# Reshaping a nanobody against a Microbacterium NIPSNAP family protein

The starting design was a 117-residue nanobody modelled against a helical patch on a NIPSNAP family protein from Microbacterium. Nothing was measured at the bench: all structures and effects on binding were computed.

Target sequence: MITIHLRYRIDVAAIDSFVEYAERWMKIIPRFGGTHHGYFLPAEGDSDEAFALFSFPSLAEYERYREASLVDPDSVEAYELAQRTRCIVRYERRIQRPLLPRP

Starting nanobody: QVQLVESGGGLVQSGDSLRLSCTASGRTSGIIKVGWYRQAPGKRRELVADILHGTRISYADSVKGRFTISRDNTKDTVYLQMNSLKPEDTAVYYCNAFRDDDWMFYWGKGTQVTVSS

In silico complex, binder last:
Amino acid sequence: MITIHLRYRIDVAAIDSFVEYAERWMKIIPRFGGTHHGYFLPAEGDSDEAFALFSFPSLAEYERYREASLVDPDSVEAYELAQRTRCIVRYERRIQRPLLPRP
Amino acid sequence: QVQLVESGGGLVQSGDSLRLSCTASGRTSGIIKVGWYRQAPGKRRELVADILHGTRISYADSVKGRFTISRDNTKDTVYLQMNSLKPEDTAVYYCNAFRDDDWMFYWGKGTQVTVSS
Repeated sequence: MITIHLRYRIDVAAIDSFVEYAERWMKIIPRFGGTHHGYFLPAEGDSDEAFALFSFPSLAEYERYREASLVDPDSVEAYELAQRTRCIVRYERRIQRPLLPRP
Repeated sequence: QVQLVESGGGLVQSGDSLRLSCTASGRTSGIIKVGWYRQAPGKRRELVADILHGTRISYADSVKGRFTISRDNTKDTVYLQMNSLKPEDTAVYYCNAFRDDDWMFYWGKGTQVTVSS
């Protein structure tokens, strides 16, 4: 199990476009066998900082998702939305092992 | 930073052939996917054919056996040979590239293909 951490610097003027981008990915990731843990929007602190977390069973499955998303119509539209609106100024991506509380 | 220019579209009759060309210019290093999409009026844009990592070729089911994607390794050019054209192939055809090092899709302006019965 691996978790992908995304830290975004967003264009605050395009926050509605970023929210649409996020909603699309929260639906897309599960279709590829991932688990989406949500997006975390600005509340207090930096007004242009957001985070997202999602997990895949392995690095191999994550890489298969990345390649498949290049031809998946919903994924291509989501990539285009971010490009067209410029809602994401930059991002950082890290891959970590999750240590989660027991149920 | 990548420009894509299509050519070769036009009006043809059912059963005819056309060859589309797309030439890439600008910062073309790092392109790992090139191909063709099409969009008919009132329909979602759909993948027609692509080349991934220079060697993996994929086709839409509706064009298999009739269309062939190829590239000229020396000219940054990708081709779509369209044989046995049908009225259902009528659409604007867009060249598309994906560049891995900036994670961006690039699109041409499109070329109209019209197939009359």

Numbering runs sequentially along each chain and follows no antibody scheme. The nanobody's CDR3 loop gathered Phe98, Trp103 and Phe105 around target Leu70, with the last two also reaching target Tyr79. Lys33 of CDR1 lay against target Leu70 and Val71. Acidic residues bordered this hydrophobic center: target Glu67 met His53 and Arg56 of CDR2, while target Asp74, Glu77 and Glu80 formed salt bridges with framework Arg44 and Arg45.

## K33I and W103D

The predicted effect of K33I with W103D was strongly negative. No reliable pose emerged. Binder Trp103 had covered target Arg66, Leu70 and Tyr79, a surface that a small, charged aspartate probably suits poorly, though losing Lys33 may also have mattered.

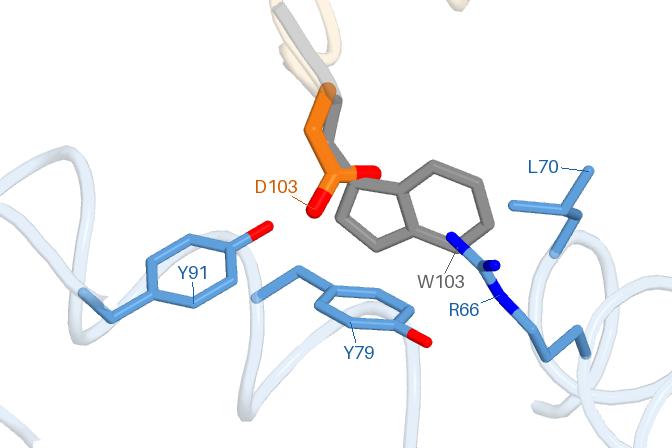
W103D laid onto the earlier pose near target Arg66, Leu70 and Tyr79, with the old side chain gray, the new orange and target residues blue. Dashes in these pictures mark polar contacts in a single prediction; some don't hold up in repeat predictions, and the text doesn't count them.

## K33N and R56I

The K33N, R56I mutant was expected to be a weaker binder than the start. The shorter Asn33 left target Leu70 and only grazed Val71, while Ile56 could not keep arginine's salt bridge to target Glu67. Binder Asp50 gained packing on Val71, apparently too little to compensate.

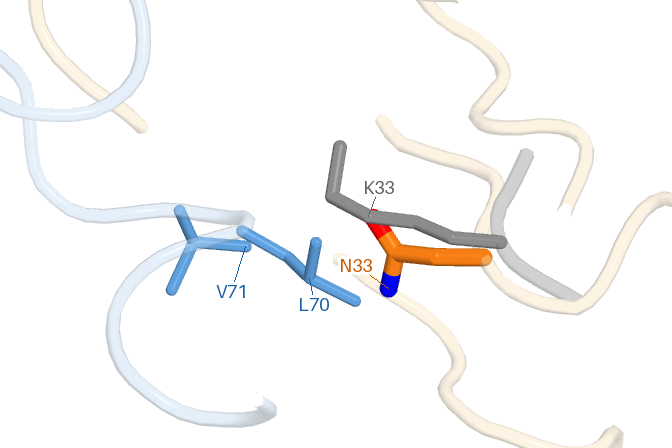
K33N beside target Leu70 and Val71.

## H53M and R56I

Together, H53M and R56I were predicted to destabilize the complex. The nanobody could not be placed with confidence. Both polar partners of target Glu67 had become hydrophobic, plausibly leaving its carboxylate without a hydrogen bond or countercharge from the binder.

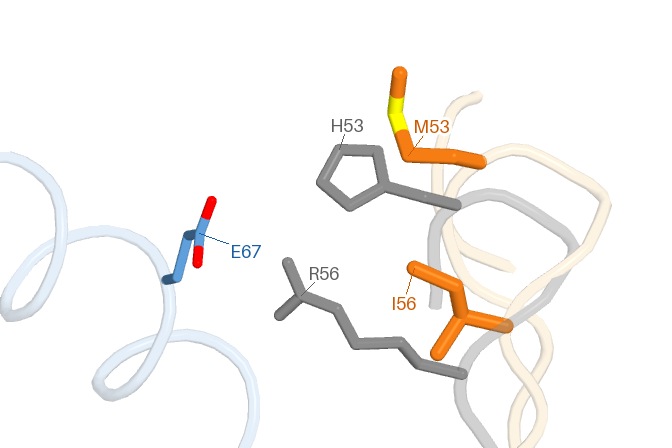
H53M and R56I near target Glu67.

## I32W and F105Y

Pairing I32W with F105Y was computed to be highly unfavorable. Binder Phe105 had nestled against target Leu70, Val76 and Tyr79, and Ile32 had brushed Leu70. An added hydroxyl or a bulky indole might crowd this region, but there was no dependable pose to check.

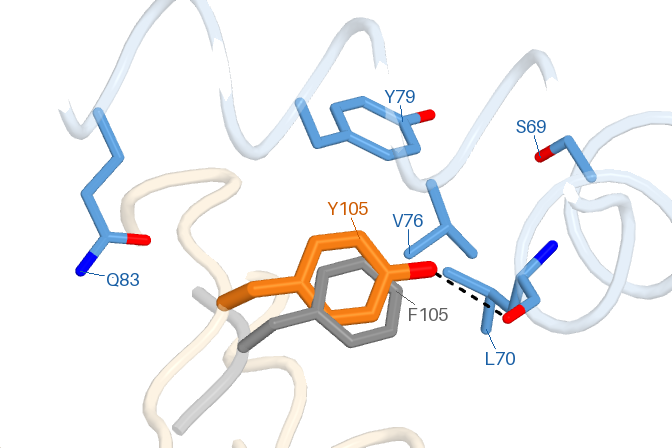
F105Y among target Leu70, Val76, Tyr79 and Gln83.

## I32E and L52V

I32E and L52V had a negative predicted effect. Both original side chains had lightly touched target Leu70, and Leu52 also Glu67. The mutant's placement was uncertain, though a new carboxylate near a leucine and another acid seems a poor match.

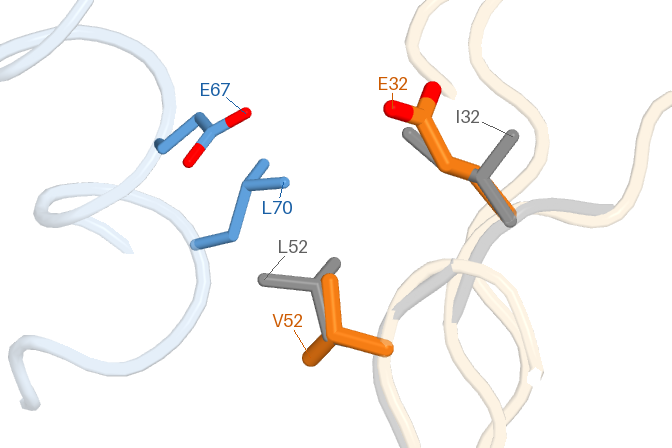
L52V and I32E laid onto the earlier pose, with target Glu67 and Leu70.

## K33R and H53G

With K33R and H53G, the nanobody was expected to be a much weaker binder. It found no convincing pose. Glycine removed the side chain that hydrogen-bonded to target Glu67, and arginine, despite keeping lysine's charge, may have fitted less well over target Leu70 and Val71.

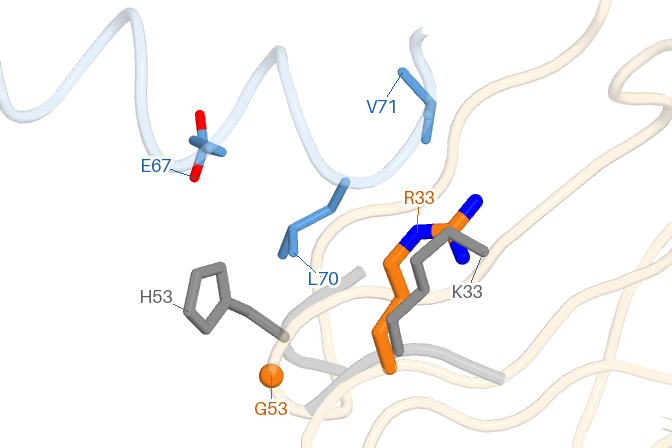
K33R and H53G with target Glu67, Leu70 and Val71.

## H53Y and F105S

The swaps H53Y and F105S were predicted to destabilize the complex severely. The binding geometry was unresolved. Serine offers little to replace a phenyl ring against target Leu70, Val76 and Tyr79, a likely cost that cannot be separated from changing Glu67's histidine partner.

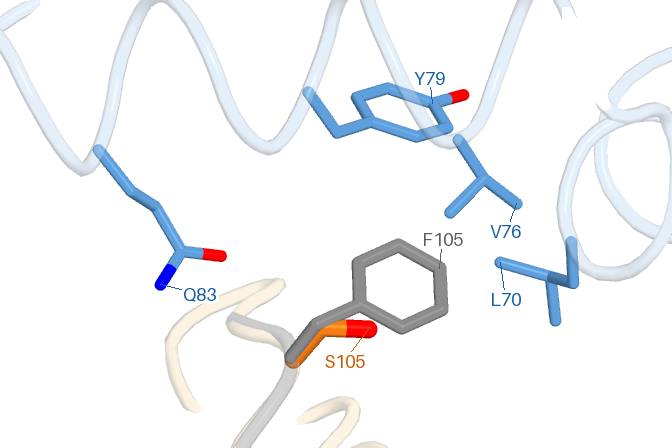
F105S laid onto the earlier pose, with target Leu70, Val76, Tyr79 and Gln83.

## S29F and D100E

The predicted effect of S29F with D100E was roughly neutral. Neither binder position made lasting contact with the target before or after, which may explain the tolerance. The starting design remained the running best.

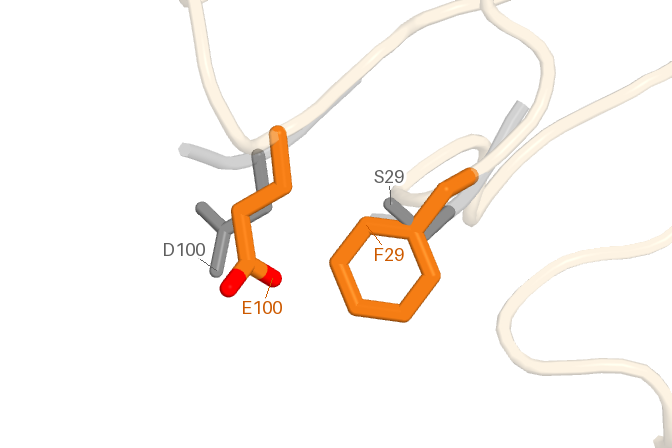
S29F and D100E, with no target residue near enough to draw.

## F98W and M104F

F98W plus M104F was computed to be very unfavorable. Binder Phe98 had rested on target Leu70, and Met104 on target Gln83. Enlarging both left no trustworthy pose, perhaps because at least one of the new rings did not fit.

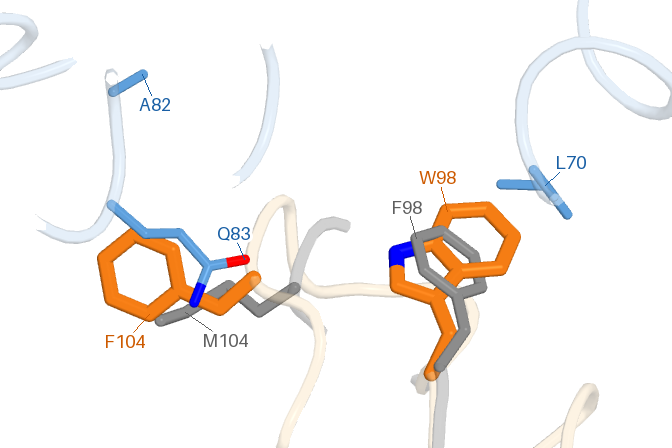
M104F and F98W laid onto the earlier pose, near target Leu70 and Gln83.

## H53R and D100R

H53R and D100R left predicted binding about unchanged and were not kept. Arg53 turned the hydrogen bond with target Glu67 into a salt bridge, but binder Arg56 lost its own bridge there, and binder Leu47 left target Val71. Arg100 made no stable contact. Gains and losses may have cancelled.

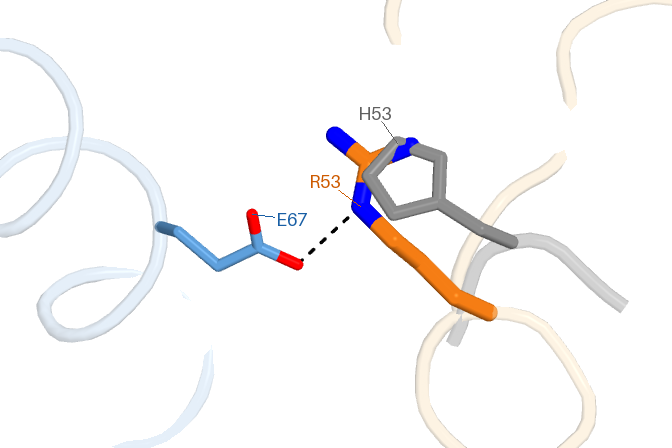
H53R facing target Glu67.

## H53R and M104F

Combining H53R with M104F was predicted to stabilize the complex, making this mutant the running best. Arg53 again formed a salt bridge with target Glu67, now without losses elsewhere, and Phe104 took over methionine's packing on target Gln83. Either the charge pair or the broader ring could have helped. In hindsight, Trp98 was the likelier problem when it accompanied Phe104.

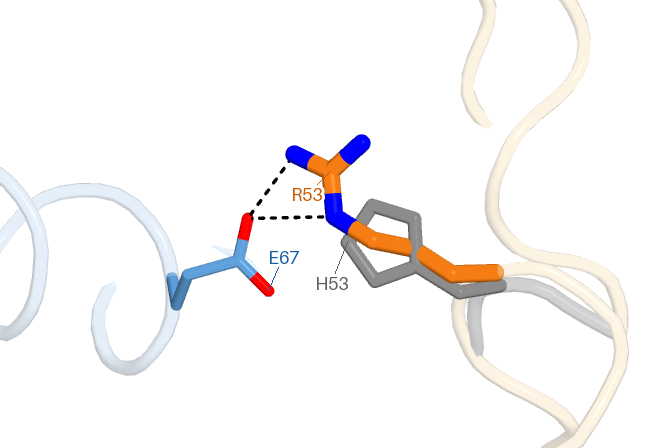
H53R alongside target Glu67.

## K33Q and G54D

Added to the new running best, K33Q and G54D had a negative predicted effect. Gln33 held on to target Leu70 but not Val71, and binder Trp107 lost its hydrogen bond to target Glu80. Asp54 found no partner, and its charge may have been unwelcome in a loop facing target Glu67.

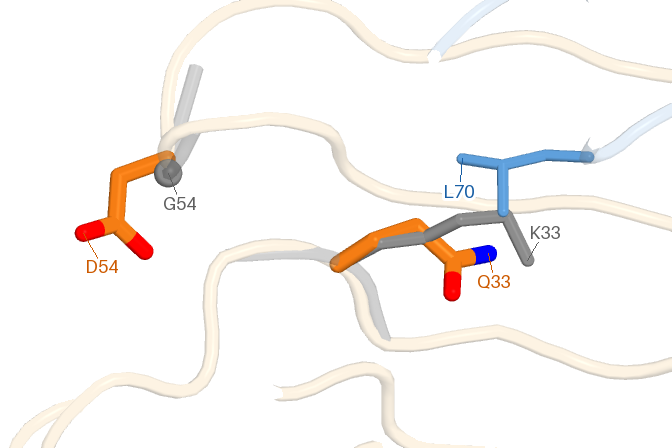
K33Q and G54D with target Leu70, the old binder laid onto the new pose.

## K33Q and D100K

The K33Q, D100K mutant was expected to be a stronger binder and became the running best. Gln33 only skimmed target Leu70 and Val71, but binder Ile32 and Leu52 settled onto Leu70, and binder Asp50 onto Val71. Trp107 again lost its hydrogen bond.

This mutant shared K33Q with the previous one, so the companion swaps made the difference. Lys100 had no persistent contact, but replacing an acid with a base may suit this acidic site, although the earlier mutant containing D100R showed no net gain.

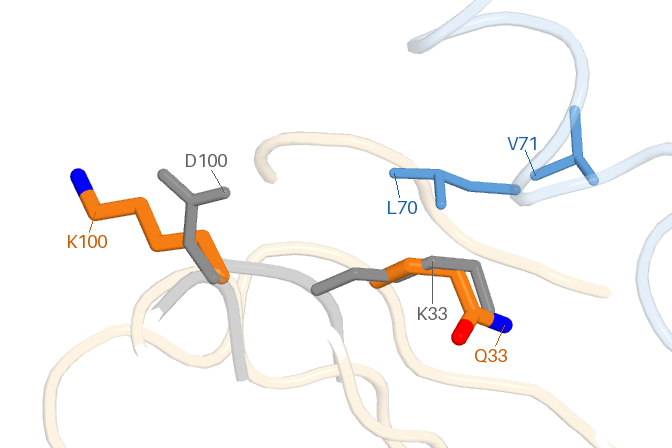
K33Q and D100K with target Leu70 and Val71.

## L52T and F105L

L52T with F105L was computed to be unfavorable. Thr52 kept contact with target Glu67 but gave up Leu70 and Val71. Leu105 retained the backbone hydrogen bond to target Gln83, yet lay against Glu80 instead of Leu70, Val76 and Tyr79. Thinner hydrophobic cover probably outweighed gains elsewhere, including new contacts from binder Phe98 and Trp103 to Tyr79.

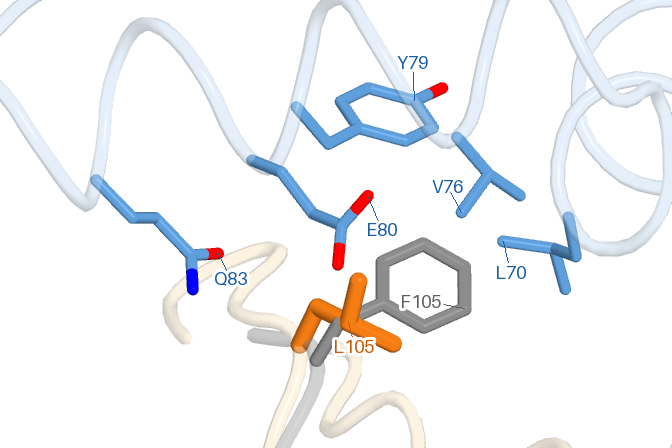
F105L among target Leu70, Val76, Tyr79, Glu80 and Gln83.

## S58N and D101E

For S58N and D101E, the predicted effect was strongly positive, and both were carried forward. Asn58 just reached target Val71, while position 101 still lacked a steady contact. Binder Gln33 closed onto target Leu70, and the salt bridge to target Glu77 passed from binder Arg44 to Arg45. These modest changes do not readily explain so large a gain.

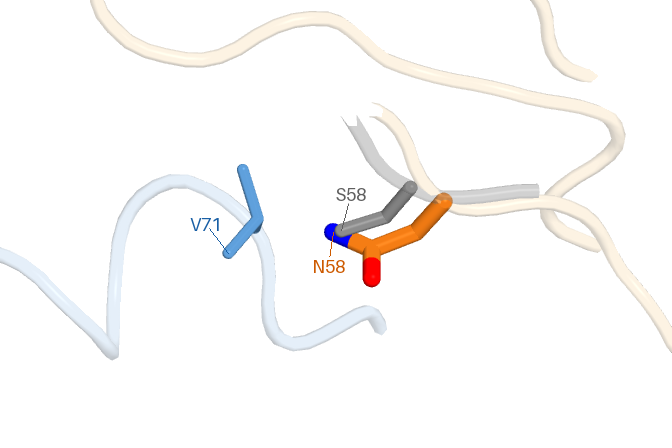
S58N near target Val71.

## I32H and F98Y

I32H and F98Y were predicted to destabilize the complex greatly. Both positions left target Leu70: His32 grazed target Glu67, and Tyr98 leaned on and hydrogen-bonded to target Arg66. The pose shifted, gaining polar contacts but losing the Arg45 bridge to target Glu77 and packing on Val71 and Pro73. New hydrogen bonds were seemingly a poor trade for hydrophobic fit.

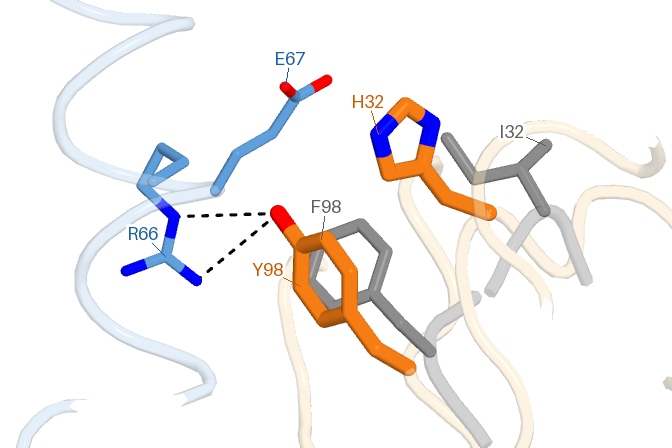
F98Y and I32H with target Arg66 and Glu67, the old binder laid onto the new pose.

## R53K and W103Y

A far weaker binder was expected from R53K with W103Y. Lys53 preserved the salt bridge to target Glu67. Tyr103 stayed against target Arg66 and Tyr79, even hydrogen-bonding to the latter, but no longer covered Leu70, which binder Gln33 also released. Uncovering that leucine is a plausible cause, though target Glu77 also switched back to binder Arg44.

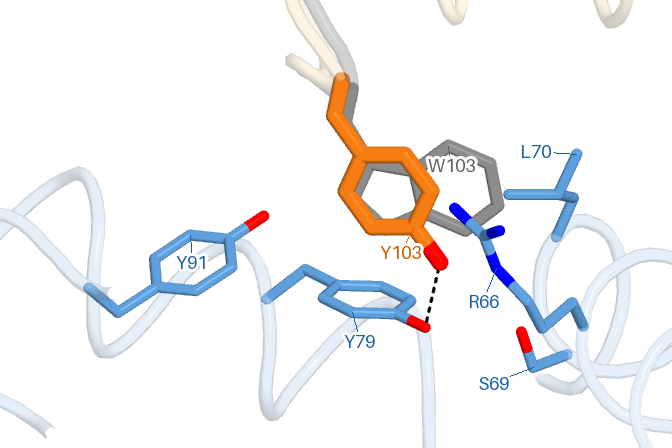
W103Y with target Arg66, Leu70 and Tyr79.

## Q33R and F104M

Q33R and the reversion F104M were computed to be strongly unfavorable. Arg33 lay across target Leu70 and Val71 and hydrogen-bonded to the Leu70 backbone, while Met104 still met target Gln83. However, binder Ile32 lost Leu70, binder Tyr37 lost target Val76, and target Glu77 returned to binder Arg44. Arginine may have gained contacts at its neighbors' expense, and losing the Phe104 ring could have added to the cost.

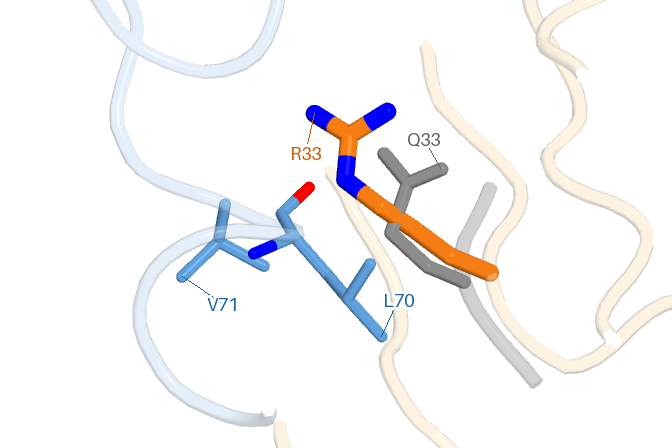
Q33R over target Leu70 and Val71.

## F98L and W103M

F98L together with W103M had a sharply negative predicted effect. Two binder rings that had covered target Leu70 were gone, and no credible pose remained. Both replacements are hydrophobic, suggesting that size and shape mattered at one or both positions.

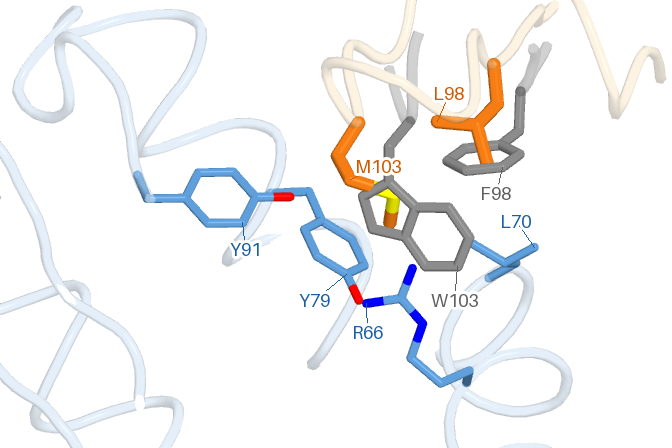
W103M and F98L with target Arg66, Leu70 and Tyr79.

## The final design

The overall best design carried K33Q, H53R, S58N, D100K, D101E and M104F. It was expected to be a much stronger binder than the start, and its interface was modelled with confidence.

Final sequence: QVQLVESGGGLVQSGDSLRLSCTASGRTSGIIQVGWYRQAPGKRRELVADILRGTRINYADSVKGRFTISRDNTKDTVYLQMNSLKPEDTAVYYCNAFRKEDWFFYWGKGTQVTVSS

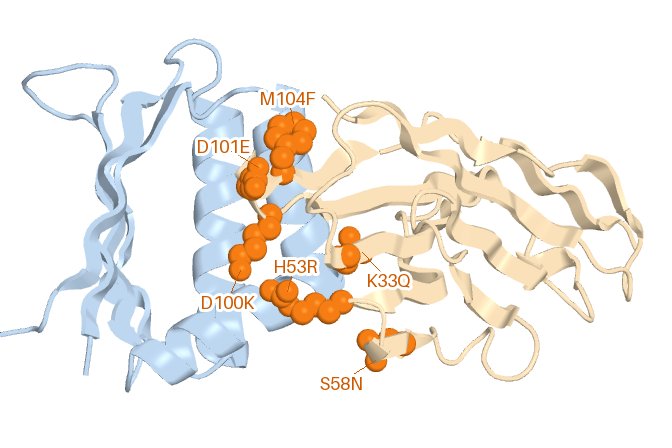
The final complex, with the target pale blue, the binder pale orange and side chains that differ from the start as orange spheres.

## What this target wants from a binder

The predictions favor close hydrophobic cover of target Leu70 and nearby Val76 and Tyr79. Binder Phe98, Trp103 and Phe105 supplied the aromatic core, flanked by aliphatic Ile32 and Leu52, with framework Tyr37 and Trp107 on Val76.

Around that core, they favor positive partners for the target's acids: binder Arg53 for Glu67, and binder Arg45 for Glu77 and Glu80. The preferred combination also placed binder Phe104 on target Gln83 and binder Gln33 on Leu70. Binder Asn58, Lys100 and Glu101 made little or no contact, and because the swaps arrived in pairs, their individual worth is uncertain.

The predictions argue against resizing the core rings or making them polar, since every mutant that altered one fared worse. They also discourage arginine at binder position 33, stripping target Glu67 of its polar partners, and accepting an extra hydrogen bond at the price of packing on Leu70.